Biochemist: A lone tryptophan sits on a helix in this site, beside a set of largely hydrophobic strands. The protein is a LuxR family transcriptional regulator from Streptomycetaceae.

Its sequence: MRTIYLDSVRANRPTVEHADWLTRLGGRVSTVPTLPTRMILMDRRIAMISVSSDDTAAGAVLLTGQGTLTALCALFETTWEAAQPLGHLVPTDPNGLTGQQAAALRLLAEGHTDETTAKRLGVSHRTARRIASEPMDRLSARNRFEAGVRAVQRGWLPTRP

The starting 85-residue minibinder: DDDDEDFEGPPPIIIIVPIEADDKKKNIKDIKSIIKLLELLLKFVEKMKLSKKRKKAYKELIKLAKKAQKRLIKAFEEDDDDDDD

Structure prediction before any mutation:
Amino acid sequence: MRTIYLDSVRANRPTVEHADWLTRLGGRVSTVPTLPTRMILMDRRIAMISVSSDDTAAGAVLLTGQGTLTALCALFETTWEAAQPLGHLVPTDPNGLTGQQAAALRLLAEGHTDETTAKRLGVSHRTARRIASEPMDRLSARNRFEAGVRAVQRGWLPTRP
Amino acid sequence: DDDDEDFEGPPPIIIIVPIEADDKKKNIKDIKSIIKLLELLLKFVEKMKLSKKRKKAYKELIKLAKKAQKRLIKAFEEDDDDDDD
Repeated sequence: MRTIYLDSVRANRPTVEHADWLTRLGGRVSTVPTLPTRMILMDRRIAMISVSSDDTAAGAVLLTGQGTLTALCALFETTWEAAQPLGHLVPTDPNGLTGQQAAALRLLAEGHTDETTAKRLGVSHRTARRIASEPMDRLSARNRFEAGVRAVQRGWLPTRP
Repeated sequence: DDDDEDFEGPPPIIIIVPIEADDKKKNIKDIKSIIKLLELLLKFVEKMKLSKKRKKAYKELIKLAKKAQKRLIKAFEEDDDDDDD
């Protein structure tokens, strides 16, 4: 069994203990900084996707079409290859940023609020500010405008989105 | 009526759940929704035209995944106890 959670679960002791239990049974757990939706894939033959990520009462879609499953499995494999195993330290990118820090910086530079950033990272508002503060400190940025400008100047963000 | 000729062991199952660090109520709700999806998946597998070995392997994986999610919910609920010292 392979499971992907958000990076934020690394700070959640019940989830870490659960993942250790899964690993002892031969499962694998990895994390990513952001996830689009919840889904279940089995044996490349069946997929289940929630109709709404916010409202499970809205129902689910069960998919068995080979073309759709190929696309969903490719999406999973791409996400999995980018994910980090839960039992390992989260690596930094070539700029010295974690996946969460890079995502926070990108969202900030795109003009998203702290609330939106927190929601996409799966953390509290306060935690989202803390994750963003380290890149801003490394850039010596006092505000979002300076952070965006200096990040582009250092090549941490592209000159065009 | 035929034996499973292509069975090589338990098939992989993949679960993606956006668990948040700071919202226990939302996490429990999300995990419960995954359990409902797994229950629907189990019902669908019962109706699939699969070999006996493959159908058994699918059911075992789904039941293990359900057990895992229920265990995680219980862990979140017990985290409210002040006897954790």

How should I read the results?

Structural biologist: Every structure and binding outcome here is a computed prediction, with no experimental measurement behind it. Each step makes several swaps in the binder and is compared with the reference, the best design so far.

Biochemist: The first step is V17I+I19L+E20G. What do the original residues touch?

Structural biologist: V17, on the binder's strand, pairs with target I4 and meets Y5. In the following loop, I19 contacts target Y5, S8 and V9, and E20 meets G122. Computed binding goes up, making this the reference. I17 keeps the same partners, L19 makes a backbone hydrogen bond to target L6, and G20 only grazes the surface. Glycine's flexibility may help the loop settle.

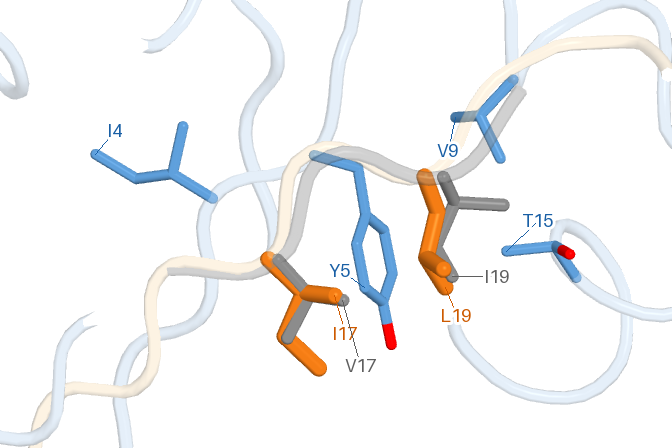
Binder swaps I19L and V17I near target I4, Y5, V9 and T15, with old side chains gray, new ones orange and target residues blue. Throughout, dashed lines are the polar contacts of just the one model drawn; the discussion ignores those that don't recur across predictions.

Biochemist: What about I16A+L37V+M48F?

Structural biologist: I16 lies against target L35, M39 and F76; L37, on the first helix, against target I40 and M48; and binder M48 against target I46. The combination ranks worse. A16 keeps its backbone pairing but loses target F76, V37 retains its partners, and F48 shifts to target M42. Alanine probably leaves a hydrophobic patch underfilled.

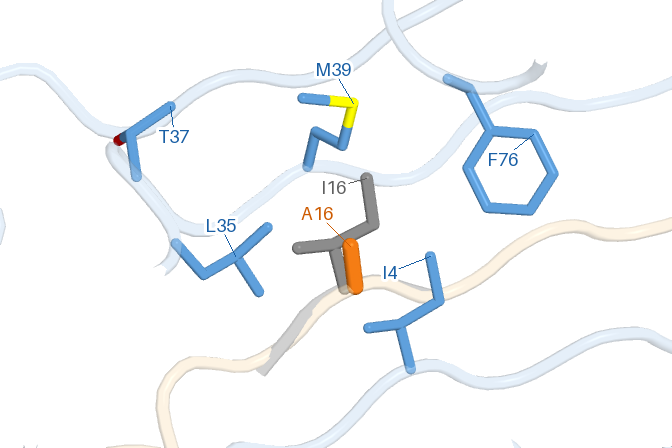
Binder I16A with target I4, L35, T37, M39 and F76.

Biochemist: And P18F+L19A+L37M?

Structural biologist: P18 meets target L6 and R38, L19 meets target Y5 and L6, and L37 covers target I40 and M48. This underperforms in silico. M37 reaches further, to target I49 and A60, but F18 trades target R38 for K119 and A19 nearly lets go. Backbone bonds to target L41 and D43 vanish too, suggesting a disturbed strand.

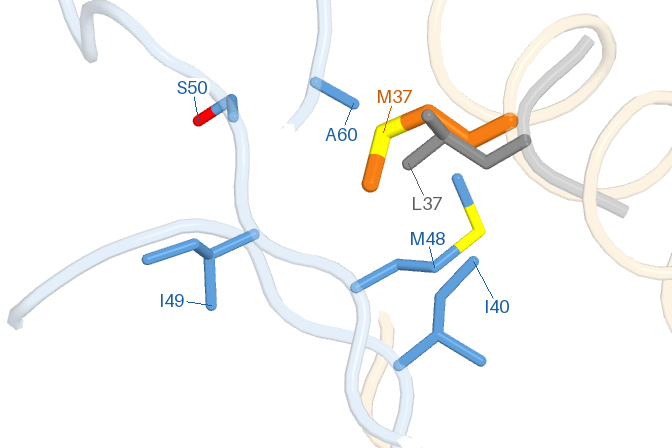
Binder L37M with target I40, M48, I49, S50 and A60.

Biochemist: How does I15S+I17V+L41F fare?

Structural biologist: I15 and I17 pair with the target strand at R2 and I4, while binder L41 nestles among target M42, I46 and M48. Computed binding drops sharply, and the complex is too uncertain to read contacts from. V17 is tolerated in the starting design, so I suspect the polar serine or the bulky phenylalanine.

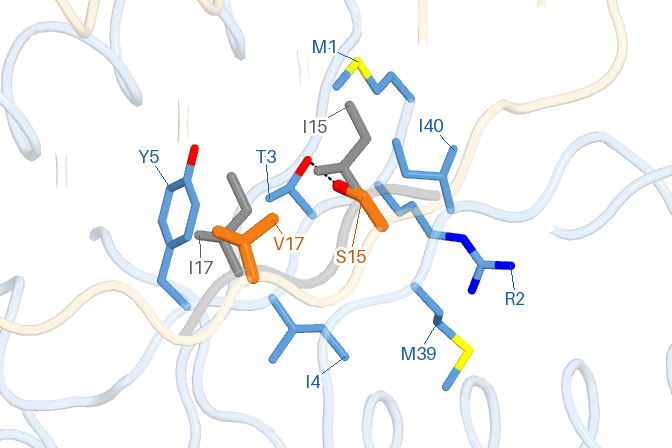
Binder I15S and I17V with target M1 to Y5, M39 and I40.

Biochemist: On the second helix, what happens with R71M+L72D+D79M?

Structural biologist: R71 hydrogen-bonds to target H18 and leans on the tryptophan, W21. L72 contacts target T15 and H18, and D79 skims P14. The calculation strongly disfavors this set. M71 keeps both rings but loses the hydrogen bond, D72 bonds to target Y5 and leaves T15, and M79 contributes little contact. Replacing leucine with a charge at the interface may be costly, and binder L19 also loses its backbone bond.

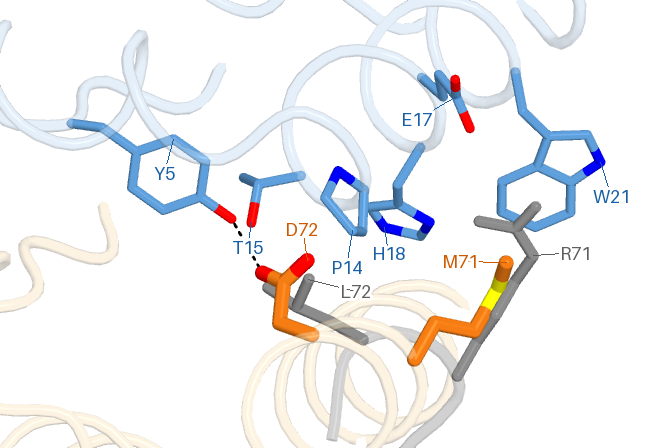
Binder L72D and R71M with target Y5, P14, T15, E17, H18 and W21.

Biochemist: Take A21V+D22N+L41F.

Structural biologist: A21 hydrogen-bonds to target S8 and G122, D22 engages V123 and S124, and binder L41 occupies its hydrophobic niche. This ranks far worse, with no reliable placement of the binder. Both steps containing L41F end this way, hinting that the ring is too large, though neither tests it alone.

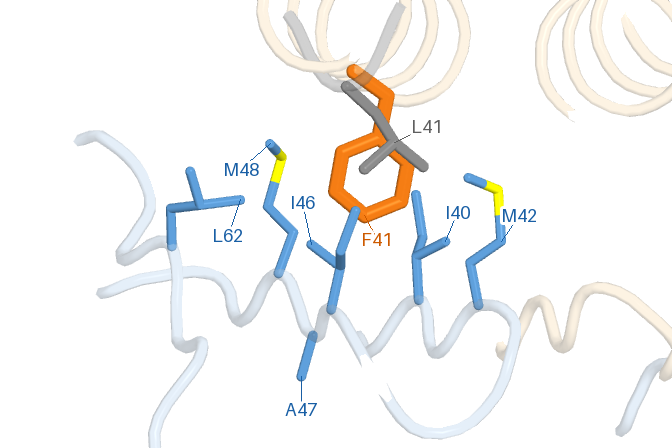
Binder L41F with target I40, M42, I46, A47, M48 and L62.

Biochemist: Where does F44M+L50E+R71V land?

Structural biologist: F44 spans target I46, L62 and T64, L50 has no lasting partner, and R71 holds target H18 and W21. The result is computed to be unfavorable. E50 gains a salt bridge with target R45, but M44 keeps only L62 and V71 only H18. The lost packing plausibly outweighs the new charge pair.

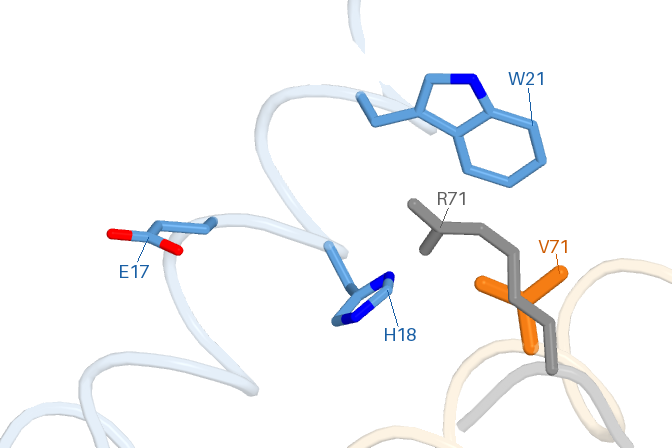
Binder R71V with target E17, H18 and W21.

Biochemist: And L38V+L50F+Y58L?

Structural biologist: L38 rests on target I40, L50 is free of the target, and Y58 contacts target M42 and hydrogen-bonds to D43. Computed binding goes down. F50 finds target R45, but V38 hardly reaches I40, and L58, lacking a hydroxyl, loses the bond to D43. Either loss could be responsible.

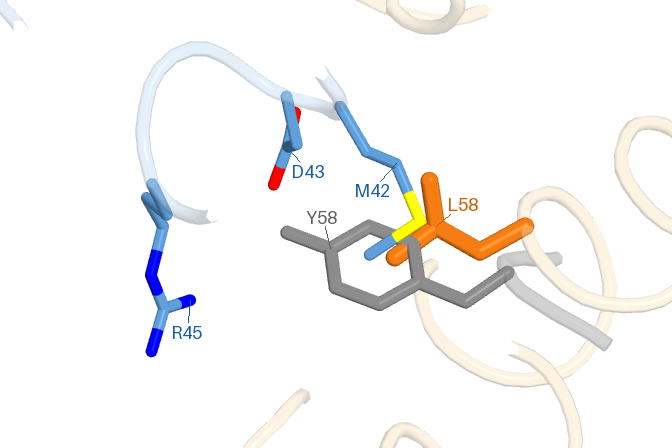
Binder Y58L with target M42, D43 and R45.

Biochemist: What does L38K+I62R+A68L do?

Structural biologist: L38, I62 and A68 touch target I40, M42 and W21, respectively. The variant underperforms heavily in silico and yields no trustworthy complex. My inference is that lysine and arginine bring charge to hydrophobic surfaces with nothing to offset it. The effect of L68 cannot be separated out.

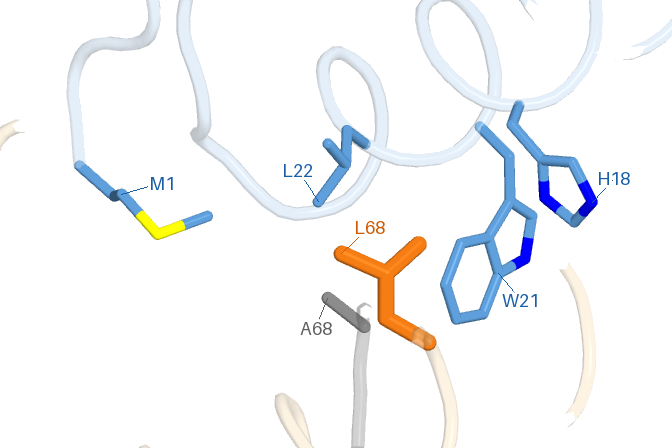
Binder A68L with target M1, H18, W21 and L22.

Biochemist: How about D30S+R54Q+L61I?

Structural biologist: D30 forms a salt bridge with target R38. R54 forms one with target D43 but sits near the like-charged R45, and L61 just brushes target M42. Computed binding is about level, so the reference stays. S30 hydrogen-bonds to target R38, Q54 disengages, and I61 remains marginal. Neither bridge looks essential, perhaps because water competes for these charges.

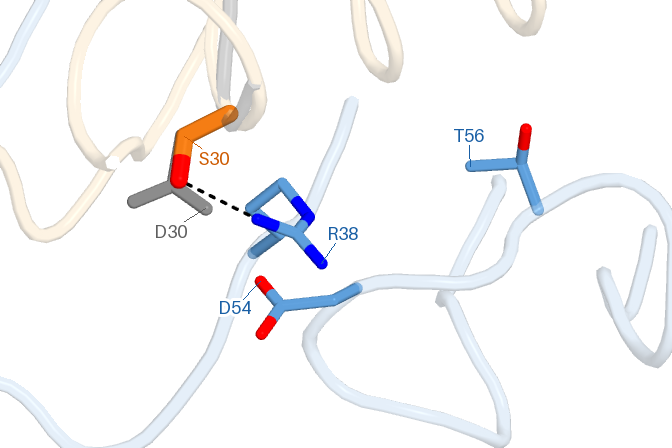
Binder D30S with target R38, D54 and T56.

Biochemist: What comes of I15F+D30E+F76I?

Structural biologist: I15 pairs through its backbone with target R2 and I4, D30 bridges to target R38, and binder F76 contacts target N12 and P14. The calculation favors this set, and it becomes the reference. F15 keeps the pairing and adds packing against target M1, T3 and I40. E30 preserves the bridge, while I76 makes only faint contact. The ring's extra coverage is a plausible reason, though it isn't isolated.

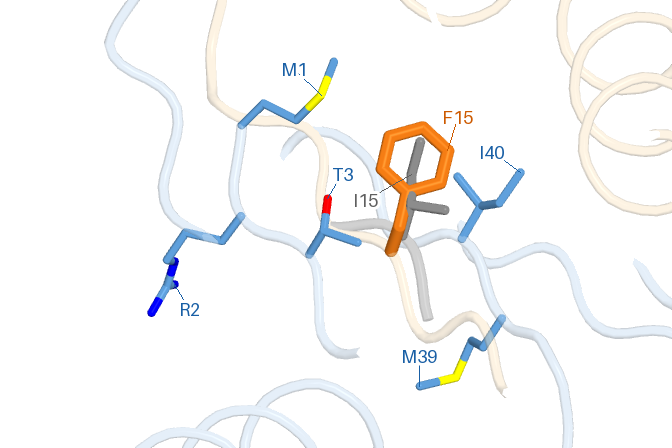
Binder I15F with target M1, R2, T3, M39 and I40.

Biochemist: From there, F15A+L41V+R54Q?

Structural biologist: F15 covers target M1, T3 and I40, binder L41 sits among target M42, I46 and M48, and R54 bridges to target D43. This is computed to be very unfavorable. A15 keeps only backbone bonds, V41 loses target I46, and Q54 has no steady partner. Since R54Q also appears in a neutral step, the two shortened hydrophobic side chains are likelier causes.

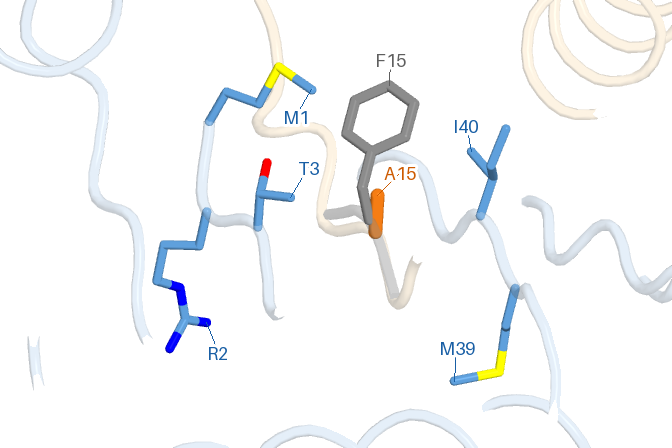
Binder F15A with target M1, R2, T3, M39 and I40.

Biochemist: What about I14S+N27Q+A68H?

Structural biologist: I14 contacts target R2, L41 and F76, N27 grazes target N12, and A68 meets target W21. This outperforms the reference in silico and replaces it. S14 gives up some packing but keeps its backbone bond to target L41 and its contact with F76. Q27 hydrogen-bonds to target N12, and H68 lies against both W21 and L22. The longer reach of those two may explain the gain.

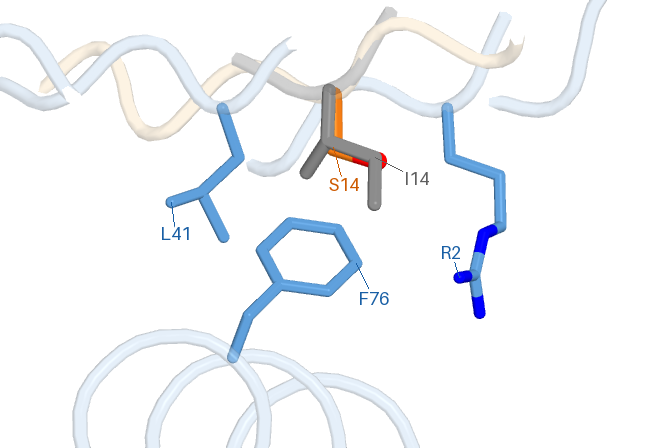
Binder I14S with target R2, L41 and F76.

Biochemist: And F15L+R71K+I76F?

Structural biologist: F15 still covers target M1, T3 and I40, R71 hydrogen-bonds to target H18 beside W21, and I76 skims target P14 and T15. The variant ranks worse. L15 keeps its backbone bonds but its side chain meets only target M1, and K71 loses the hydrogen bond. Binder F76 regains target N12 and P14. Lost contacts at 15 or 71 could account for the decline.

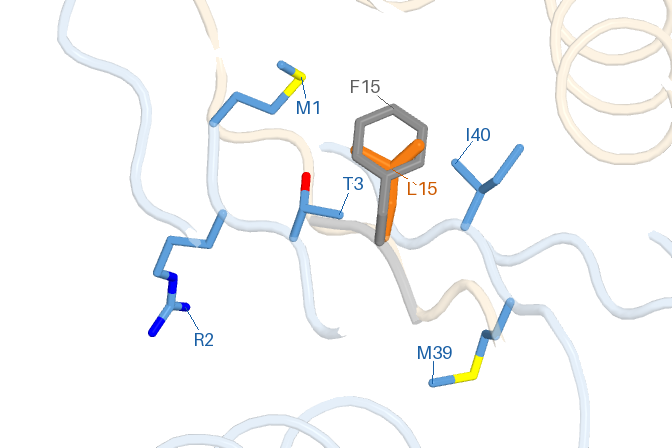
Binder F15L with target M1, R2, T3, M39 and I40.

Biochemist: What happens with F15L+I16F+K43D?

Structural biologist: F15 has those same partners, I16 contacts target L35, M39 and F76, and K43 has none. It ranks about the same, leaving the reference in place. L15 again loses target T3 and I40, whereas F16 adds target I4, P36, L75 and T79. D43 on the binder stays out of contact. The new ring may compensate for the lost one, or F15L may simply cost little.

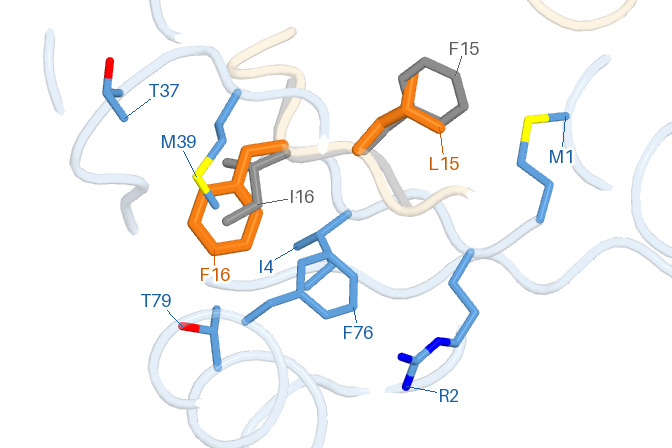
Binder I16F and F15L with target M1, R2, I4, T37, M39, F76 and T79.

Biochemist: Which design is best overall?

Structural biologist: The one carrying V17I+I19L+E20G, I15F+D30E+F76I and I14S+N27Q+A68H. It ranks far better than the start, and its predicted interface is confident.

Its sequence: DDDDEDFEGPPPISFIIPLGADDKKKQIKEIKSIIKLLELLLKFVEKMKLSKKRKKAYKELIKLAKKHQKRLIKAIEEDDDDDDD

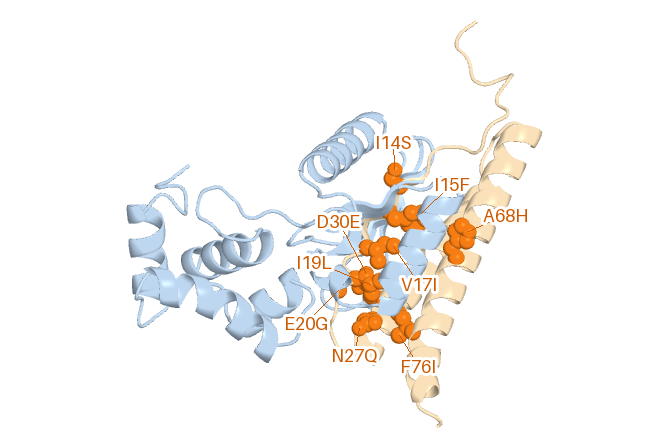
The whole final complex, target pale blue and binder pale orange, with side chains that differ from the start as orange spheres.

Biochemist: So what does this target want from a binder?

Structural biologist: The predictions favor a strand, binder positions 13 to 17, whose backbone pairs with target R2 and I4 on one side and M39 and L41 on the other. Sizeable hydrophobic side chains suit 15 and 16, while 14 tolerates serine. The adjoining loop does well with P18, L19 and G20.

On the first helix, they favor leucines at 37, 38 and 41 and phenylalanine at 44, covering target I40, M42, I46, M48 and L62. Binder E30 and Q27 supply polar partners for target R38 and N12. On the second helix, Y58 bonds to target D43, I62 meets M42, and H68, R71 and L72 cover the helix bearing target H18 and W21.

The calculations argue against shrinking the central hydrophobic side chains, putting phenylalanine at 41, or placing charges at 38, 62 or 72. Salt bridges seem to matter less than packing. Because the swaps come in groups, each preference remains an inference.